Client: The target is an acetyltransferase with this sequence: MSDQDVVLRVAGHSDLDVAGALFRSYLDFYEVKVEDPDAPREYLAQRLRGEESLVLLADVPGAGTVGFAQVYRTFSSLALRPMWILSDLYVDPSGRRSGAGRALLREVLRRAREAGVCGVQLETAYDNHVAQALYEAEGFERDPFHVYFHPLG

The starting minibinder is: SKTLKEKIKDQIELSNKVIADYEEEVKKDPEIAEELEQLYEVRESLRDLYKEVDDDEDFDEEEIRKRFNEVLDFRGDVLDKTADKKGLK

This is the structural model for those sequences.
């Protein structure tokens, strides 16, 4: 894989300004209304403080930090093993044509294998065929389960 | 437990949907025209693989699987070039 030397790193608290900005851009892309401009950064800070997530950042020479992935750690009862959820994967326009999206995805998978979890789960929209094709190229397969959600306001 | 032939067919169908999405988007954003051309090439490669498997029951499965994975890897690279425009959720 010949990319532009995408450099992957784990976000710490010192990265919250840049990670928060990327997370804001991600939320804007999906038209999530954010009234408090600090809420995205504070959300990430809380997840890091609680050791509840893994946040990866993608750096591209000449463009800076251009993307991120956020992983939540959980369990699969049917496998009797730990499992990871890749909750968020985002590449900013500054990372266009850099390969950062696949680099982030592959790093999540590499770390998941090293951690010994049974798999990595993600969700993508039914009509997002581009994302579906990208994930399937990395070996993701559709599960034969529906996802049901009961809102609690 | 899908056969290799069925897997290739599935990927042709997915490529058709991706291409349709790009054909609509290129009308609004001509910058993705190069990627669309590459996606046509991908679909042709998949169709060629499907034909080889369909026409010859004695095909070399290991060699076809390697080529299939290479085509999918290339498609992934093409799609990643516009990850910022298409969203991944």
């Amino acid at each position: 894989m010949s990319d532009q030397d995408v450099v992957l790193r784990v976000a710490g608290h010192s990265d919250l300004d840049v990670a928060g900005a990327l997370f804001r851009s991600y939320l804007d892309f999906y038209e999530v209304k954010v009234e408090d401009p600090d809420a995205p950064r504070e959300y990430l800070a809380q997840r890091l403080r609680g050791e509840e997530s893994l946040v990866l950042l993608a750096d591209v020479p000449g463009a800076g930090t251009v993307g991120f992935a956020q992983v939540y750690r959980t369990f699969s009862s049917l496998a009797l093993r730990p499992m990871w959820i890749l909750s968020d994967l985002y590449v900013d326009p500054s990372g266009r044509r850099s390969g950062a999206g696949r680099a982030l995805l592959r790093e999540v998978l590499r770390r998941a294998r090293e951690a010994g979890v049974c798999g990595v789960q993600l969700e993508t929209a039914y009509d997002n065929h581009v994302a579906q094709a990208l994930y399937e190229a990395e070996g993701f397969e559709r599960d034969p389960f529906h996802v049901y959600f009961h809102p609690l306001g | 437990s899908k056969t290799l032939k069925e897997k290739i067919k599935d990927q042709i169908e997915l490529s058709n949907k991706v291409i349709a999405d790009y054909e609509e988007e290129v009308k609004k954003d001509p910058e993705i025209a190069e990627e669309l051309e590459q996606l046509y090439e991908v679909r042709e490669s998949l169709r060629d693989l499907y034909k080889e498997v369909d026409d010859d029951e004695d095909f070399d499965e290991e060699e076809i699987r390697k080529r299939f994975n290479e085509v999918l890897d290339f498609r992934g690279d093409v799609l990643d070039k516009t990850a910022d425009k298409k969203g991944l959720k």

All the structures and binding outcomes we discuss are computed predictions, not measurements. What does changing binder Lys86 to Tyr do?

Consultant: It is predicted to boost binding greatly, and this design becomes the incumbent. At the end of helix 3, both residues lie against target Val130, but Tyr86 adds a hydrogen bond from its backbone to target Asn128. The ring may seat this segment better, outweighing a lost contact between binder Leu88 and target Leu134.

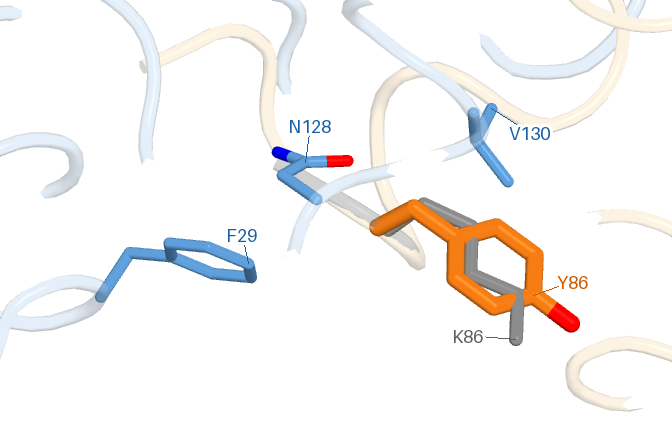
Lys86 to Tyr, with the old side chain gray, the new one orange, and target Phe29, Asn128 and Val130 blue. Only one of the repeated predictions is pictured each time, with dashes for its possible hydrogen bonds; the text goes by what most predictions agree on, which may be fewer bonds.

Client: Building on that, what about Lys17 to Leu in helix 1?

Consultant: Computed binding is about the same, so the incumbent stays. Either side chain rests against target His129, which suggests that this contact does not need a charge.

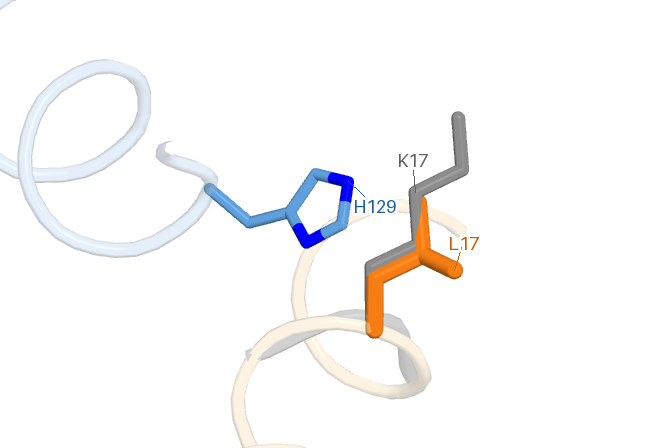
Lys17 to Leu, beside target His129.

Client: And Leu72 to Phe in helix 3?

Consultant: That substitution is predicted to be harmful and is dropped. Leucine only grazes target Ala137, whereas phenylalanine presses against both Glu136 and Ala137. The added contact does not explain the loss, though the ring may be too bulky here.

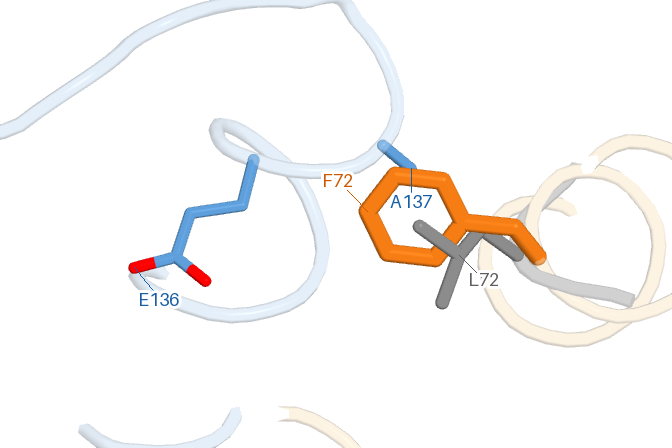
Leu72 to Phe, with target Glu136 and Ala137.

Client: How does Asp80 to Gln, in the same helix, fare?

Consultant: Computed binding goes down, so Asp80 stays. Aspartate nestles against target Gly99, Gly101, Arg102 and Leu134, hydrogen bonding to the backbone of Gly101 and Arg102. Glutamine still touches Arg102 but bonds to the Gly99 backbone instead. Binder Lys81 also loses its backbone bond with target Arg97, and binder Ala83 its contact with target Val91. A short, negative side chain probably suits the exposed NH groups at the start of this target helix.

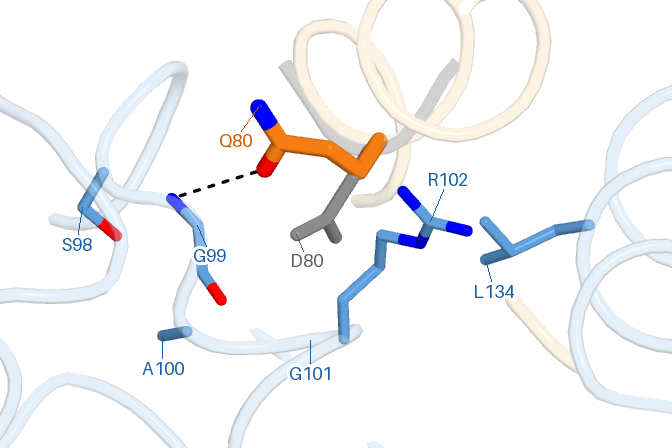
Asp80 to Gln, with target Gly99, Gly101, Arg102 and Leu134.

Client: What happens with Tyr86 to Ile?

Consultant: It is predicted to diminish binding, and the incumbent keeps tyrosine. Isoleucine still meets target Val130 but, like the original lysine, lacks the backbone hydrogen bond to target Asn128. Being hydrophobic is apparently not enough at this position.

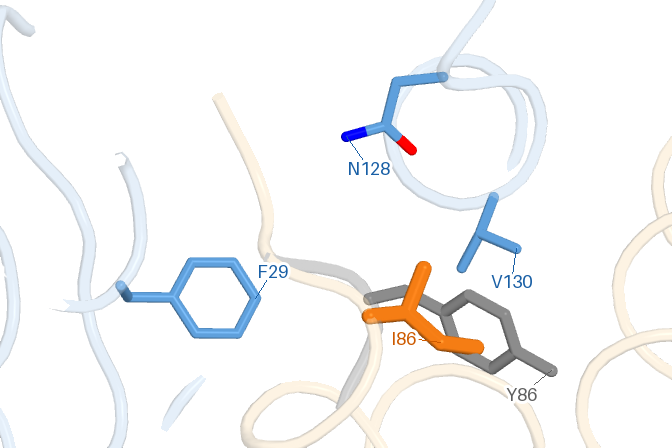
Tyr86 to Ile, near target Phe29, Asn128 and Val130.

Client: What about Gly87 to Phe, in the binder's tail?

Consultant: This is predicted to destabilize the complex, so glycine remains. The backbone bond to target Asn128 survives, and the ring adds contacts with target Phe29, Leu89 and Tyr90. Those gains leave the result unexplained; perhaps the tail needs a backbone shape that glycine adopts more easily.

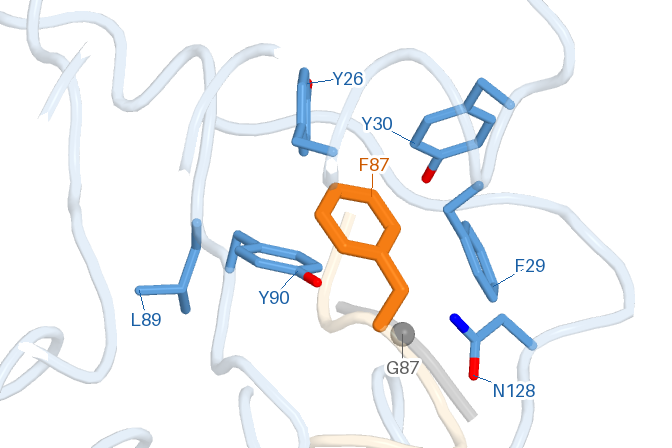
Gly87 to Phe, with target Phe29, Leu89, Tyr90 and Asn128.

Client: And Thr82 to Asp in helix 3?

Consultant: Computed binding goes up, making this design the incumbent. Threonine has no lasting contact with the target, while aspartate just reaches target Arg96 and Arg97. Attraction between opposite charges, which needs no tight contact, is a plausible reason.

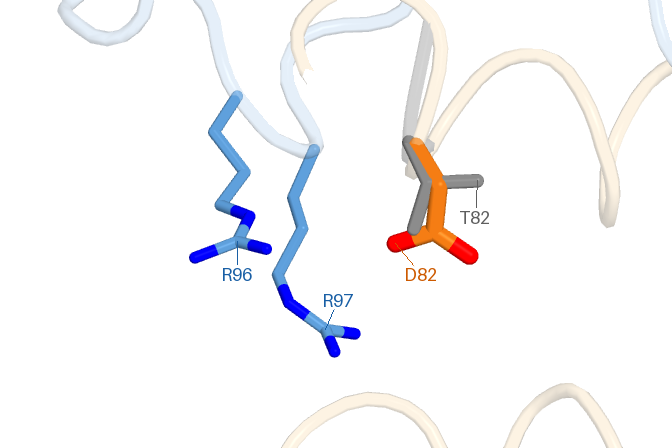
Thr82 to Asp, near target Arg96 and Arg97.

Client: What does Gly76 to Ala do in that helix?

Consultant: It is predicted to be helpful and is carried forward. Glycine only brushes target Arg102, Leu134 and Ala137, whereas alanine settles against Arg102, although binder Leu79 loses contact with target Ala133. The methyl group may fill a small gap, and alanine generally favors a helix more than glycine does.

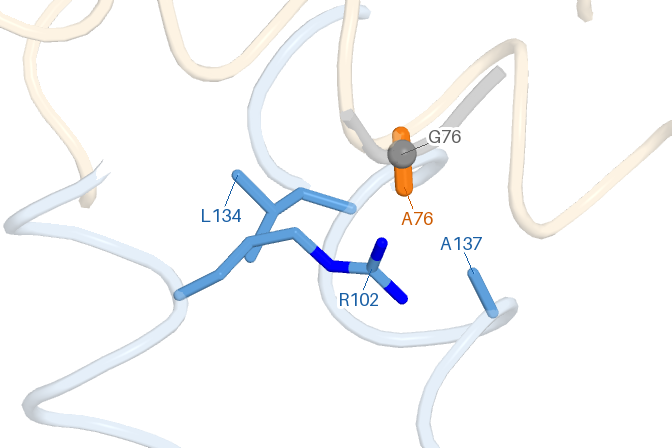
Gly76 to Ala, with target Arg102, Leu134 and Ala137.

Client: How about Glu35 to Gln in helix 2?

Consultant: The substitution is predicted to be harmless, but brings no gain and is not kept. A salt bridge with target Arg97 becomes a hydrogen bond to the same residue, so a neutral polar partner seems sufficient.

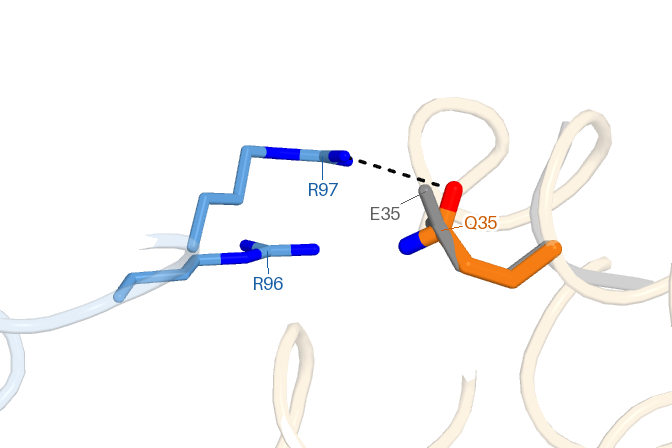
Glu35 to Gln, beside target Arg96 and Arg97.

Client: And Ala83 to Gly in helix 3?

Consultant: That is predicted to diminish binding, so alanine stays. Its contact with target Val91 disappears, and binder Leu88 loses touch with target Ala131. Removing the methyl group probably costs both a snug fit and some helix stability.

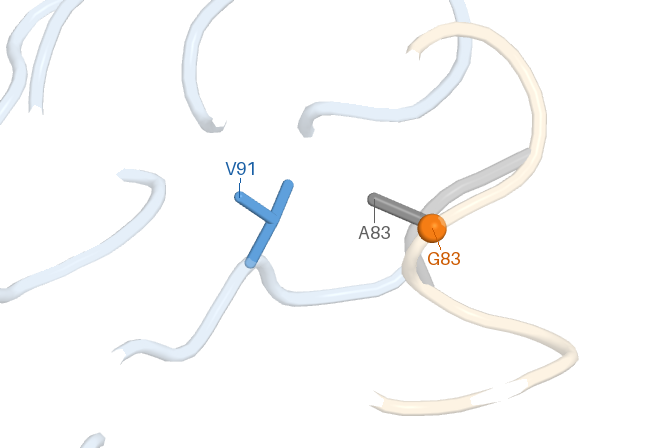
Ala83 to Gly, next to target Val91.

Client: Back in helix 2, what about Glu35 to Asp?

Consultant: Computed binding hardly moves, and the incumbent stands. The shorter acid keeps the salt bridge with target Arg97. That arginine gains a salt bridge with binder Asp82, but also ends up near the like charge of binder Lys81 and loses its bond to the backbone of binder Glu31. These shifts may cancel out.

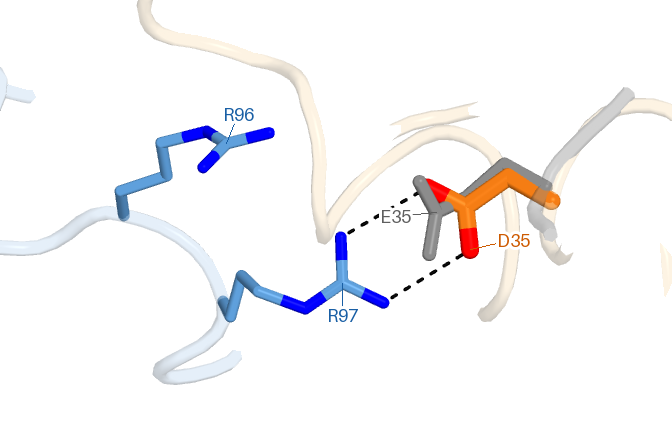
Glu35 to Asp, with target Arg96 and Arg97.

Client: What comes of Ser45 to Asp, also in helix 2?

Consultant: It is predicted to be neutral and is not adopted. Neither residue makes a persistent contact with the target, which is probably why the added charge matters little.

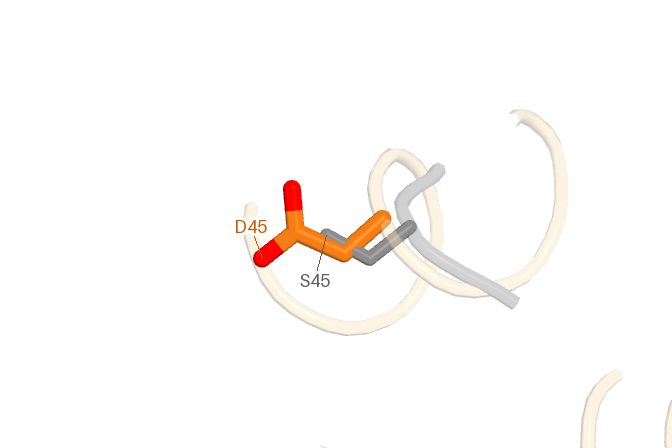
Ser45 to Asp, with no target residue close enough to draw.

Client: And Tyr22 to Arg in helix 1?

Consultant: Computed binding goes down sharply, so tyrosine stays. Both residues only skim target Val130, but contacts shift elsewhere. Binder Val18 leaves Val130, binder Glu31 loses its backbone bond to target Arg97, and binder Asp82 loses a salt bridge with target Arg96. Meanwhile binder Lys7, Leu72 and Ala76 gain contacts with target Glu141, Ala137 and Leu134, respectively. Tyrosine may help hold the binder's helices in position, something a flexible, charged arginine could do poorly.

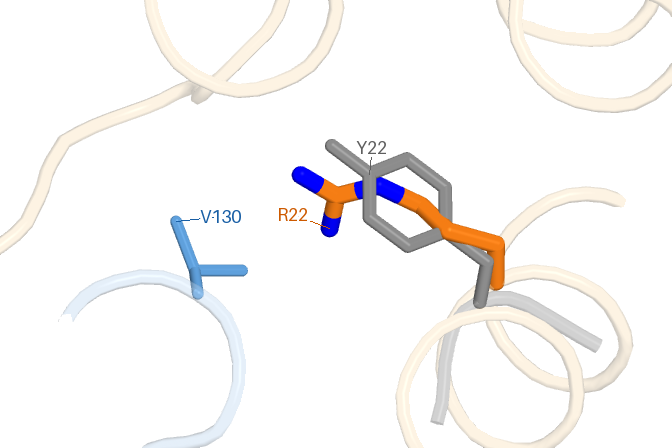
Tyr22 to Arg, near target Val130.

Client: How does Leu14 to Asp, in the same helix, turn out?

Consultant: It is predicted to destabilize the complex and is discarded. Leucine lies against target His129, Gln132 and Ala133. Aspartate gives up those contacts and sits near the negative target Glu136, which loses its hydrogen bond with binder Gln11. Lost packing and charge repulsion probably both contribute.

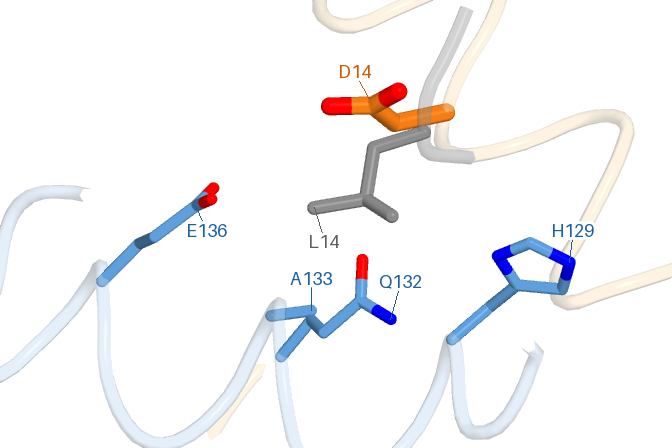
Leu14 to Asp, with target His129, Gln132, Ala133 and Glu136.

Client: What about Lys81 to Tyr in helix 3?

Consultant: Computed binding is essentially unchanged, so the incumbent stays. Both residues lean on target Arg97 and form a backbone-to-backbone hydrogen bond with it, which may explain the tolerance. Binder Leu14 loses contact with target Gln132 at no evident cost.

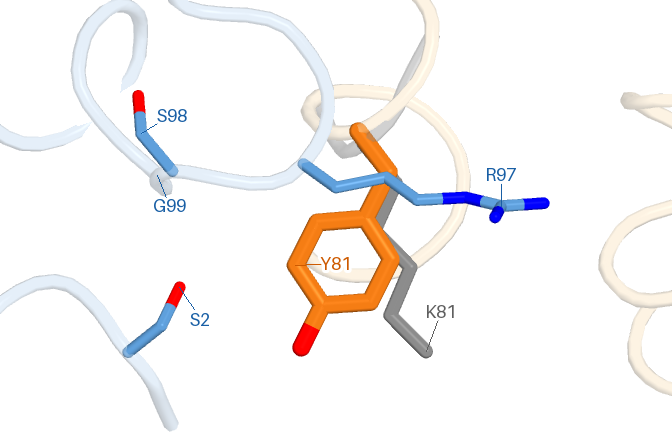
Lys81 to Tyr, beside target Arg97, Ser98 and Gly99.

Client: Which design is best overall?

Consultant: The one combining Lys86 to Tyr, Thr82 to Asp and Gly76 to Ala. Its computed binding is far better than the starting design's, and its interface is predicted with confidence. Its sequence is: SKTLKEKIKDQIELSNKVIADYEEEVKKDPEIAEELEQLYEVRESLRDLYKEVDDDEDFDEEEIRKRFNEVLDFRADVLDKDADKYGLK

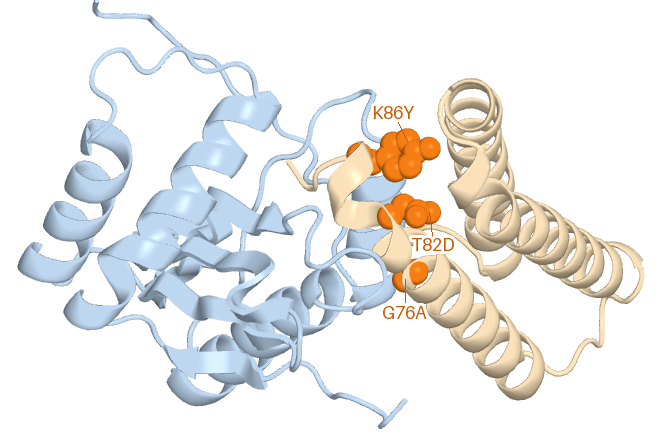
The final complex, with the target pale blue, the binder pale orange and the side chains that differ from the start as orange spheres.

Client: So what does this target want from a binder?

Consultant: The predictions favor an interface carried by helix 3 and the tail, with acids facing the target's arginines. Binder Asp73 and Asp77 pair with target Arg102, and binder Glu31, Asp82 and Asp84 with target Arg96, though of these only position 82 is varied here. Binder position 80 favors aspartate over glutamine for bonding to the target backbone at Gly101 and Arg102.

They also favor alanine over glycine at binder positions 76 and 83, tyrosine at 86 against target Val130, and glycine at 87, in a tail whose backbone bonds to target Tyr30, Asn128 and Tyr135. On helix 1, they favor a hydrophobic Leu14 and keeping Tyr22, despite its marginal contact. Binder positions 17, 35, 45 and 81 tolerate the substitutions tried.

In the binder, the predictions argue against an acid at 14, arginine at 22, and phenylalanine at 72 or 87, where more contact comes with weaker computed binding.